Good afternoon. Our target is the ABM domain-containing protein, a bacterial protein, and we are following a minibinder of 94 residues as it changes against it. The ABM fold is best known from small monooxygenases that help make antibiotics.

The target, numbered from its first residue: MILVTGSAIARQDSIDEVRRLSLEHVQRSRAEPGCISHAVHVDCENPLKFVFIEQWADRAALLAHFAVPASRGFARALQALVSEPTTLEVYDAARMTGL

The starting binder, numbered the same way: SNRLKFLYKIMREIADRNVSIEEAKEELEEAKEDGYTVEDFMEVMLLMIEEGVSSEAIKMLLEVILQIFEGEAYFYLQNIDDDDIELFFKYLNQ

Computed backbone of the complex, before any changes:
């Protein structure tokens, strides 16, 4: 299972647009083959910071997600709306069981 | 460019010899330690694709690059041209 975390720090004048685009992006992404979960959150200590948390079945599902035209369009649009470069971290992860 | 000539030679030899993923990873990790970036590797990959290097070799090299660079490779793929991502995705899913 692939765990992905990302962040986008919106400019003050871009909060509503970042929120709208982010919600559209995560809602669309949940229907993609191999998407286990895809959600966006606002940092309670920084209302400009949007945090993305994603789970993908495997590497192929994540790579297919990167190739979706609408997902690429979101990534490009987001670059114009943030005050610093977005972040992306990718982990090969397994859910601990029996706890 | 001359800076990429050595990386091209390494990657082309790996492709031509059809080595295991483990052997390719060892050789390419040395190139990463020598300061070649994920962008450098991917630029060489595009050149090798244009030269008609086999689909199997291209797929193997892409998989190794993803293992070596991890998050940096995924970030690169998120931000490249639409034509280039479609090309790499084709090889990875064959």
């Amino acid at each position: 299972m692939i765990l992905v975390t990302g962040s986008a720090i919106a400019r003050q004048d871009s909060i509503d647009e970042v929120r709208r685009l982010s919600l559209e992006h995560v809602q669309r992404s949940r229907a993609e083959p191999g998407c286990i979960s895809h959600a966006v959150h606002v940092d309670c200590e920084n209302p400009l910071k949007f945090v993305f948390i994603e789970q993908w079945a495997d590497r192929a599902a994540l790579l297919a997600h990167f190739a979706v035209p609408a997902s690429r369009g979101f990534a490009r649009a987001l670059q114009a709306l943030v005050s610093e470069p977005t972040t992306l971290e990718v982990y090969d992860a397994a859910r601990m069981t029996g706890l | 460019s001359n800076r990429l000539k050595f990386l091209y030679k390494i990657m082309r030899e790996i492709a031509d010899r059809n080595v295991s993923i483990e052997e390719a990873k060892e050789e390419l990790e040395e190139a990463k330690e020598d300061g070649y970036t994920v962008e450098d590797f991917m630029e060489v990959m595009l050149l090798m694709i244009e030269e008609g290097v086999s689909s199997e070799a291209i797929k193997m090299l892409l998989e190794v690059i993803l293992q070596i660079f991890e998050g940096e490779a995924y970030f690169y793929l998120q931000n490249i041209d639409d034509d280039d991502i479609e090309l790499f995705f084709k090889y990875l899913n064959q």

One thing to keep in mind: the structures and the binding outcomes here are all computed from modelled complexes, and none of them is measured.

Now the site. On the target, most of it is helical: R59, L62, L63, A64, F66 and A67, then R72, A75, R76 and Q79. T86 sits in a loop, and L88, E89 and V90 lie on a strand. So we have greasy side chains with three arginines among them.

The starting binder meets this with its last two helices and the loop between them. On helix 5, binder Y74 packs against target R59, L62, L63, F66 and V90, and binder N79 hydrogen-bonds to target Q79. The backbones of binder L77 and I80 both hydrogen-bond to target R72. On helix 6, binder D82 forms salt bridges with target R72 and R76. Binder I85 packs on A67 and R72, F89 on L63, A64 and A67, and L92 on L63.

Each candidate is compared with the parent, the best design so far. As each swap is named, pause and guess.

## Candidate 1: positions 74 and 77

Two swaps on helix 5 of the binder: Y to M at position 74 and L to V at position 77. Classification, as predicted: affinity-reducing. The parent stays.

In the parent, Y74 is a broad aromatic contact across R59, L62, L63, F66 and V90 of the target, while L77 reaches R72 through its backbone. For the variant, the model settles on no reliable arrangement, so there are no new contacts to read. Losing the aromatic ring may matter, but with two swaps together we can't say which one costs more.

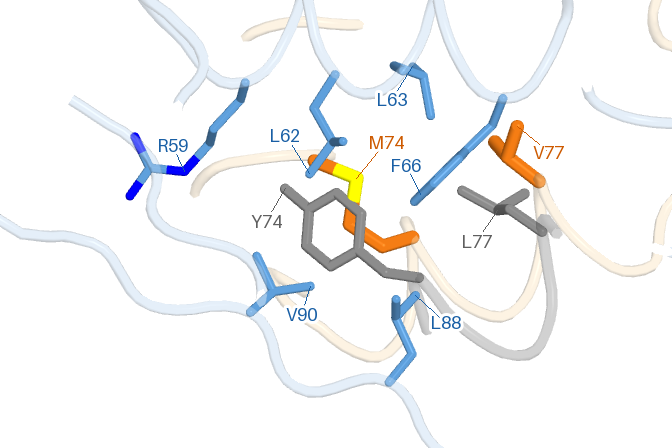
Y74M and L77V on the binder, with the old side chains in gray, the new ones in orange, and target residues R59, L62, L63, F66, L88 and V90 in blue. Throughout, dashed lines are the polar contacts of just the one model drawn; only those that persist from model to model count as bonds in the text.

## Candidate 2: position 70

One swap, E to G at position 70, in the loop before helix 5. One would expect this variant to bind the target more tightly than the parent does. It becomes the new parent, so G70 is carried forward.

Neither the old glutamate nor the new glycine holds a steady contact with the target. The contacts therefore don't explain the predicted gain. Glycine does make a backbone more flexible, and perhaps that helps this loop, but that is only a guess.

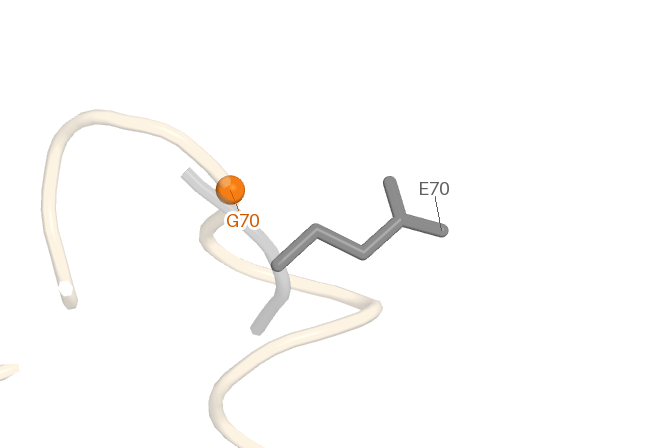
E70G in the binder loop, with no target residue close enough to be drawn.

## Candidate 3: positions 77 and 81

Here L becomes E at position 77, and D becomes L at position 81, in the loop after helix 5. With this pair, the binder may well hold the target far less avidly, by prediction. The parent stays.

In the parent, the backbone of L77 hydrogen-bonds to target R72, and D81 only grazes that same arginine. The variant yields no dependable modelled complex. One swap puts a charge where there was a greasy side chain, and the other removes a charge near an arginine. Either could hurt, and this candidate doesn't separate them.

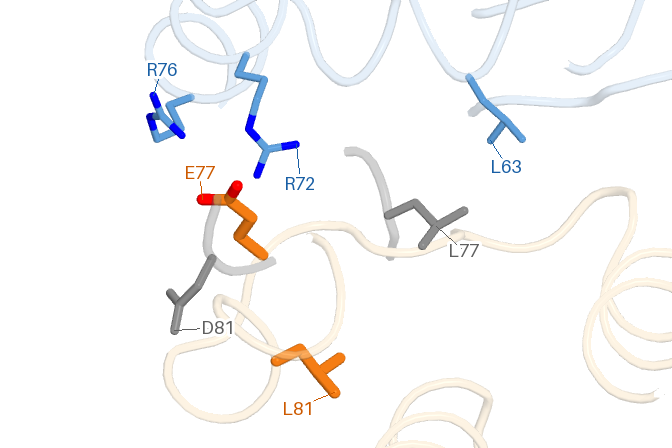
L77E and D81L laid onto the earlier design's pose, near target residues L63, R72 and R76.

## Candidate 4: positions 80 and 92

Now I to V at position 80, in the loop, and L to A at position 92, on helix 6. It is binding to the target that is assessed, and this variant is predicted to bind about as strongly as the parent. The parent stays.

V80 keeps the backbone hydrogen bond to target R72, as we might hope from one greasy side chain replacing another. A92 is smaller and has only a marginal contact with target L63, where L92 packed properly. Binder Y74 and F89 also lose their packing on L63. On the prediction, the design tolerates that thinning.

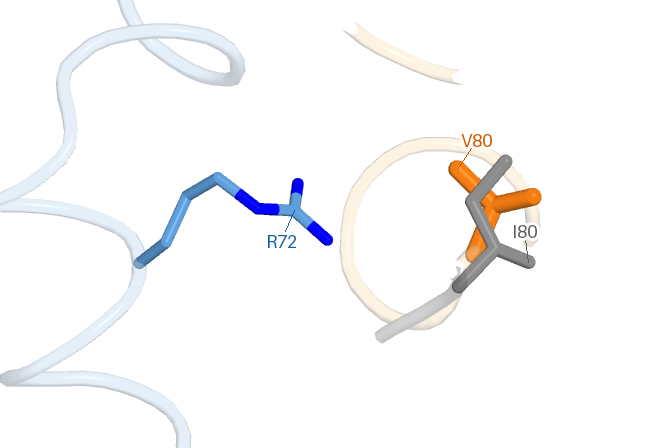
I80V in the binder loop, beside target residue R72.

## Candidate 5: position 77

L to K at position 77, on its own. Classification, as predicted: strongly affinity-reducing. The parent stays.

Again the parent's contact here is the backbone hydrogen bond from L77 to target R72, and again the variant gives no trustworthy pose. This time nothing else has changed, so the lysine is responsible. Glutamate appeared at this position in an equally poor pair, so the likely trouble is charge of either sign, not one particular sign.

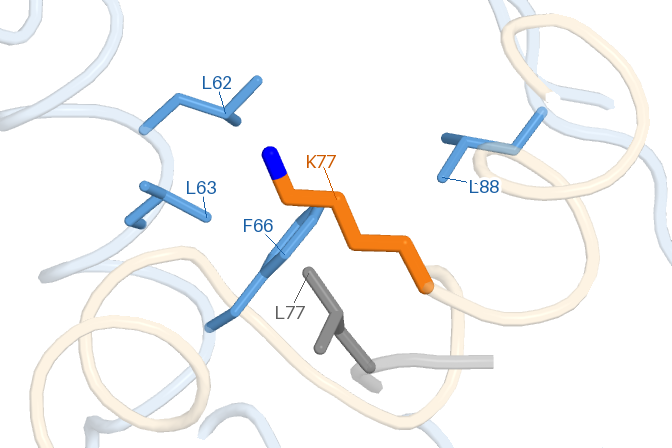
L77K laid onto the earlier design's pose, near target residues L62, L63, F66 and L88.

## Candidate 6: position 81

D to N at position 81, in the loop. One would expect this variant to bind the target about as tightly as the parent. The parent stays.

D81 makes only slight contact with target R72, and N81 does the same. The swap removes a negative charge while keeping a similar size, and the prediction hardly notices. That suggests the charge at 81 does little work.

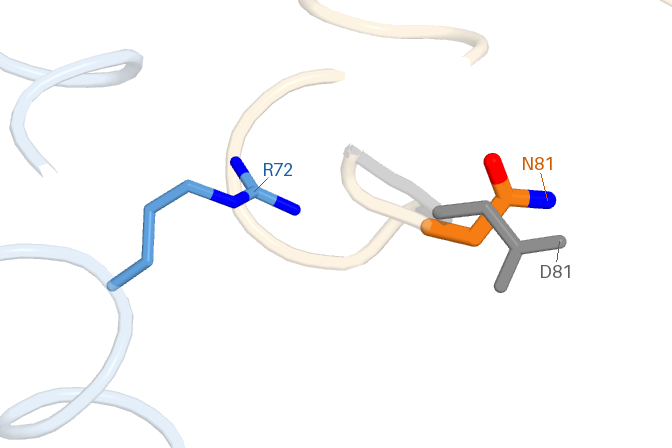
D81N in the binder loop, beside target residue R72.

## Candidate 7: positions 81 and 82

D to H at position 81, with D to K at position 82, the start of helix 6. With these two, the binder may well grip the target far less avidly, by prediction. The parent stays.

D82 is the residue that forms salt bridges with target R72 and R76. No convincing complex comes out for the variant. Lysine is positive, so it would face two arginines with like charge, a plausible reason for the fall. H81 changes at the same time, though, so the blame isn't cleanly assigned.

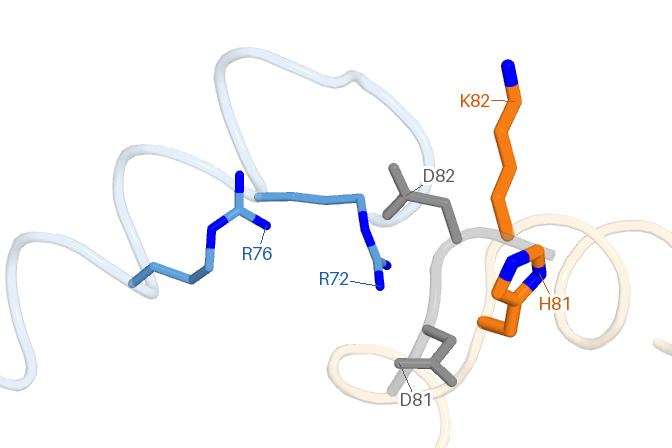
D81H and D82K on the binder, near target residues R72 and R76.

## Candidate 8: positions 75 and 89

Two aromatic swaps: F to Y at position 75 on helix 5, and F to W at position 89 on helix 6. Binding is what we assess, and the variant is predicted to bind about as strongly as the parent. The parent stays.

Y75 now packs on target T86 and L88, which F75 only brushed. W89 packs on L63 and A64, just as F89 did. All of these side chains are aromatic, which may be why so little changes overall. The extra contact at 75 brings no visible predicted gain.

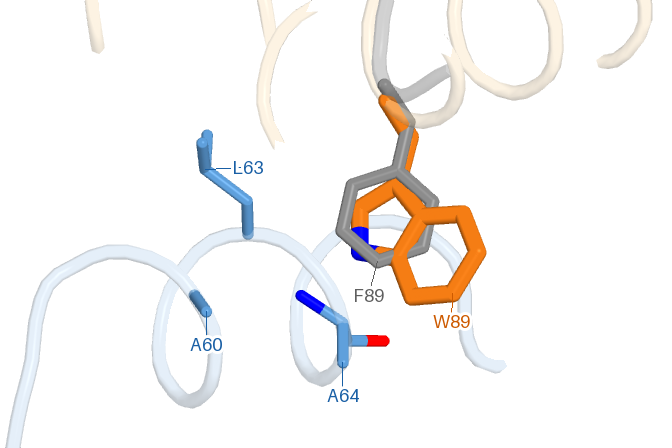
F89W on binder helix 6, near target residues A60, L63 and A64.

## Candidate 9: position 82

D to P at position 82, alone. Classification, as predicted: strongly affinity-reducing. The parent stays.

The parent's D82 bridges target R72 and R76. Proline has no charge to offer either arginine, and the model finds no reliable pose with it. Losing the acid is the simplest inference, and it also fits the lysine variant at this position.

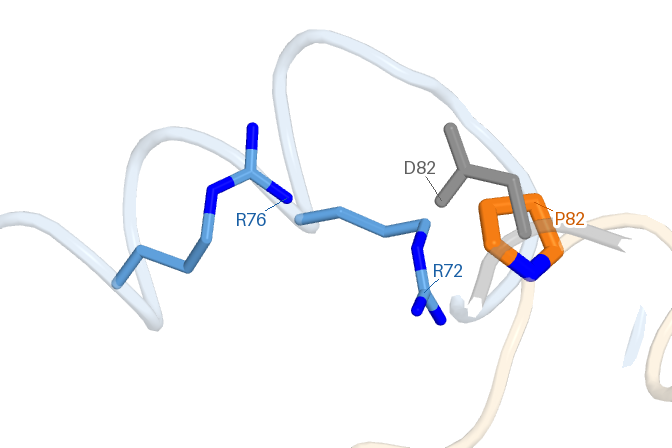
D82P on the binder, near target residues R72 and R76.

## Candidate 10: position 80

I to E at position 80, in the loop. One would expect this variant to bind the target more weakly than the parent. The parent stays.

The backbone hydrogen bond to target R72 survives. Elsewhere, binder F89 gains packing on F66 and loses it on A64. Those contacts don't account for the drop. Valine was tolerated here, so perhaps this position prefers a greasy side chain to a charged one.

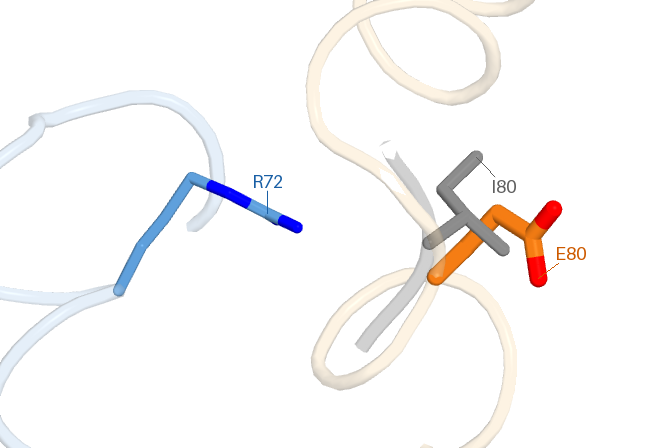
I80E in the binder loop, beside target residue R72.

## Candidate 11: positions 67 and 79

Q to D at position 67, on helix 4, and N to H at position 79, on helix 5. With this pair, the binder may well hold the target more avidly, by prediction. Both swaps are carried forward in the new parent.

Q67 had no steady contact, whereas D67 forms a salt bridge with target R59, as opposite charges can. That partly replaces something, since binder E63 gives up its own salt bridge with R59. H79 keeps the hydrogen bond to target Q79 and adds packing on it. Binder L66 also gains packing on L63. The two swaps share the credit.

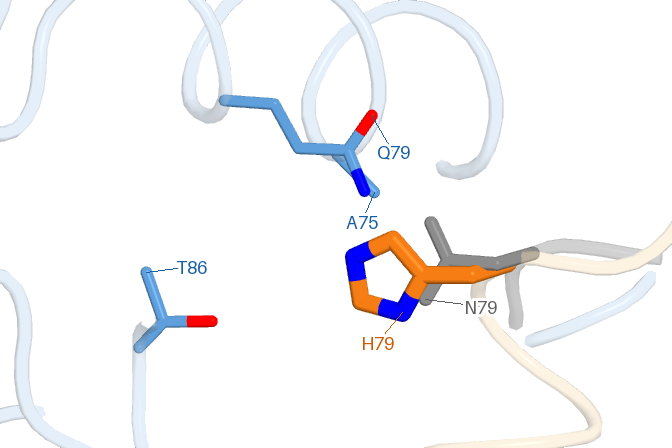
N79H on binder helix 5, near target residues A75, Q79 and T86.

## Candidate 12: positions 66 and 74

L to F at position 66, on helix 4, and Y to M at position 74. In the assessment of binding, this variant is predicted to bind less strongly than the parent. The parent stays.

F66 on the binder packs on target L63, as L66 did. M74 still packs on L62, L63, F66 and V90, but the parent's hydrogen bond from Y74 to target R59 is gone. Methionine has no hydroxyl, so that loss may contribute, though L66F travels with it.

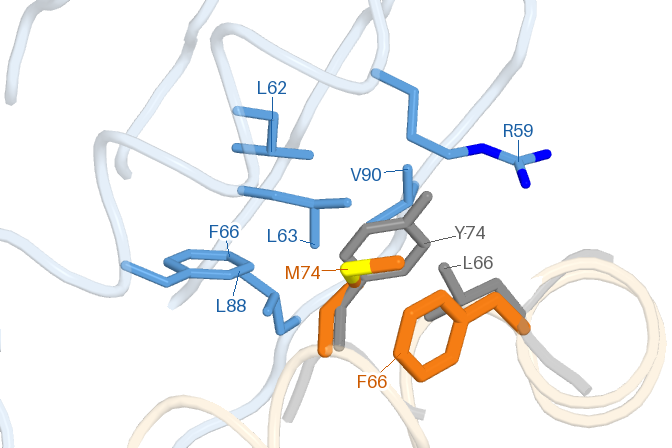
L66F and Y74M on the binder, near target residues R59, L62, L63, F66, L88 and V90.

## Candidate 13: positions 67 and 79

D to E at position 67, and H to Y at position 79. Classification, as predicted: affinity-neutral. The parent stays, with D67 and H79.

E67 loses the salt bridge to target R59, but binder E63 picks one up and packs there too. Y79 trades the hydrogen bond to Q79 for one to the backbone of target A75, and packs on A75, R76 and Q79. Binder Y74 loses its hydrogen bond to R59. These gains and losses may simply offset each other.

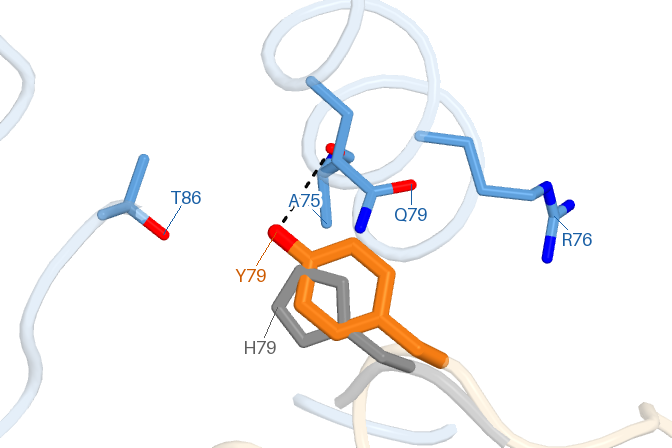
H79Y on binder helix 5, near target residues A75, R76, Q79 and T86.

## Candidate 14: positions 66 and 89

L to F at position 66, with F to W at position 89. One would expect this variant to bind the target more weakly than the parent. The parent stays.

Both new side chains keep the old packing: F66 on target L63, W89 on L63 and A64. What disappears is the salt bridge between binder D67 and target R59, which may be part of the cost. Which swap disturbs it, we can't tell.

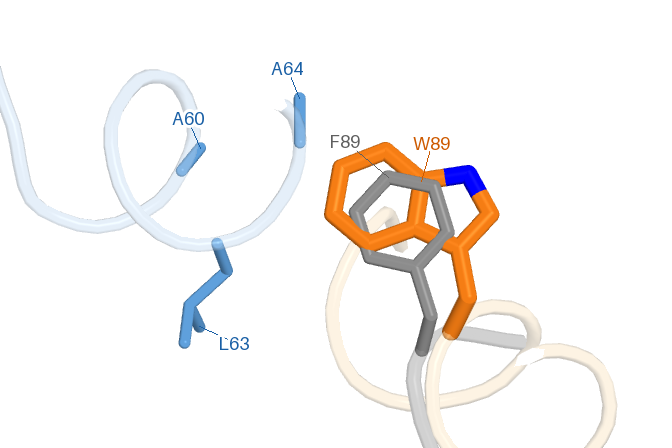
F89W on binder helix 6, near target residues A60, L63 and A64.

## Candidate 15: position 71

G to S at position 71, at the start of helix 5. With this swap, the binder may well hold the target more avidly, by prediction. S71 is carried forward in the new parent.

G71 only skims target L88, E89 and V90. S71 hydrogen-bonds to E89 and to the backbone of V90, and packs on E89. A small polar side chain plausibly suits this polar spot. Binder Y74 also gains packing on R59, while L66 loses its packing on L63.

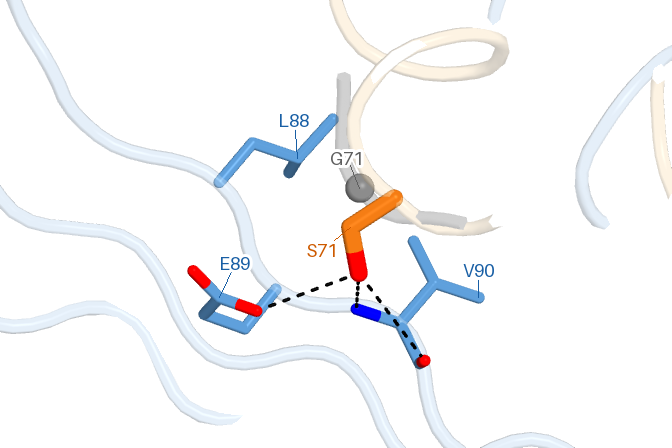
G71S on binder helix 5, near target residues L88, E89 and V90.

## Candidate 16: positions 85 and 89

Two tyrosines on helix 6: I to Y at position 85, and F to Y at position 89. Assessed for binding, this variant is predicted to bind far more strongly than the parent. Both swaps are carried forward.

I85 packed only on target R72. Y85 packs on F66, A67 and R72, and hydrogen-bonds to the backbone of L63. Y89 keeps F89's packing on L63, A64 and A67. Binder Q78 also gains a backbone hydrogen bond to R72 and packing on A75. The larger, partly polar side chain at 85 is a likely contributor, but the pair is not separated.

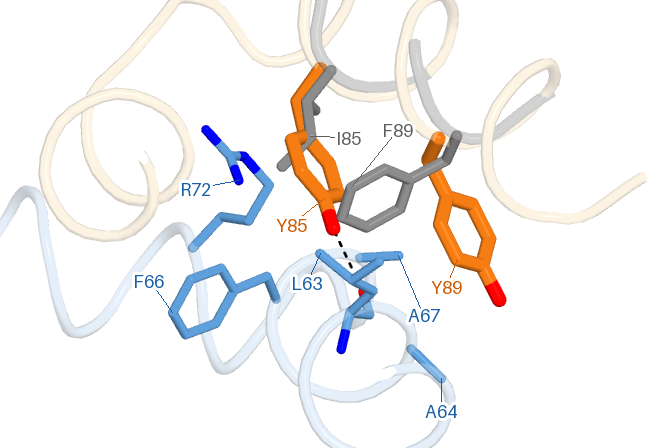
I85Y and F89Y on binder helix 6, near target residues L63, A64, F66, A67 and R72.

## Candidate 17: positions 22 and 34

E to A at position 22 and D to E at position 34, both on helix 2. Classification, as predicted: affinity-neutral. The parent stays.

None of these side chains, old or new, has a steady contact with the target. A flat result is what we would expect so far from the interface.

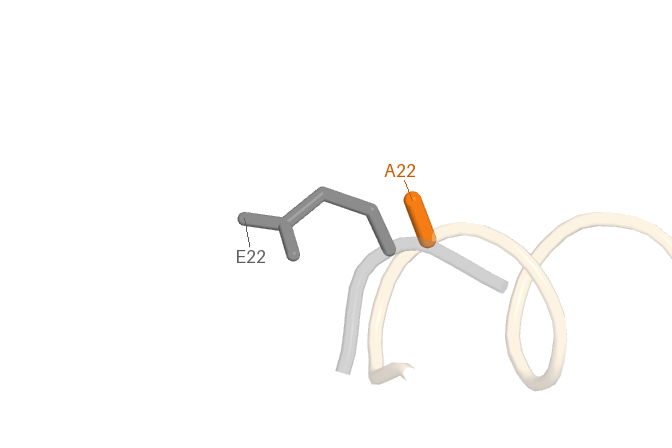
E22A on binder helix 2, with no target residue close enough to be drawn.

## Candidate 18: positions 60 and 87

M to V at position 60, on helix 4, and L to M at position 87, on helix 6. One would expect this variant to bind the target about as tightly as the parent. The parent stays.

Neither position touches the target steadily before or after. Binder E63 and L66 do lose packing on target R59, yet the prediction barely moves. All four side chains are greasy, so the exchange is a mild one.

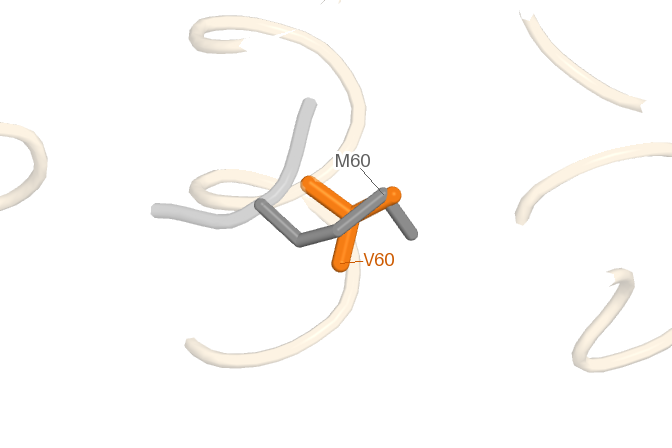
M60V on binder helix 4, with no target residue close enough to be drawn.

## What this target wants

The best design overall is therefore the parent from candidate 16, carrying E70G, Q67D, N79H, G71S, I85Y and F89Y. Its predicted improvement over the start is large: SNRLKFLYKIMREIADRNVSIEEAKEELEEAKEDGYTVEDFMEVMLLMIEEGVSSEAIKMLLEVILDIFGSEAYFYLQHIDDDDYELFYKYLNQ

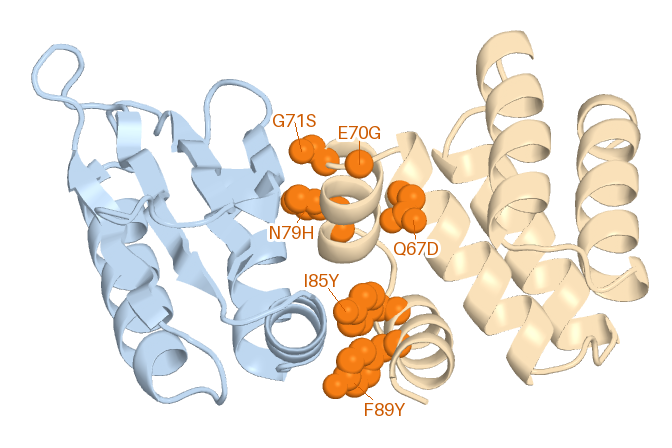
The whole final complex, with the target in pale blue, the binder in pale orange, and the side chains that differ from the start as orange spheres.

So what do the predictions favor? First, an acid at position 82, facing target R72 and R76. Proline there fares far worse alone, and lysine does so alongside a second swap. Next door, position 81 is more forgiving, at least of asparagine.

Keep position 77 greasy. Lysine alone is strongly unfavorable, and glutamate appears in an equally poor pair. Even valine sits in a losing pair, so leucine is the safe choice. At position 80, isoleucine is favored over glutamate, and valine looks acceptable.

For the greasy patch around L62, L63, F66 and A67, the predictions favor aromatic side chains. Keep tyrosine at 74: methionine loses twice, though never alone. Tyrosines at 85 and 89 come as a successful pair, with 85 gaining the new contacts. Be wary of phenylalanine at 66, which appears in two weaker candidates, each time with company.

Target R59 can pair with an acid from helix 4, at 63 or at 67. Position 79 suits histidine facing Q79, and tyrosine seems tolerable, though both were tried only in pairs. Serine at 71 is the clearest small addition, reaching E89 and V90. Glycine at 70 also helps in the prediction, for reasons the contacts don't show.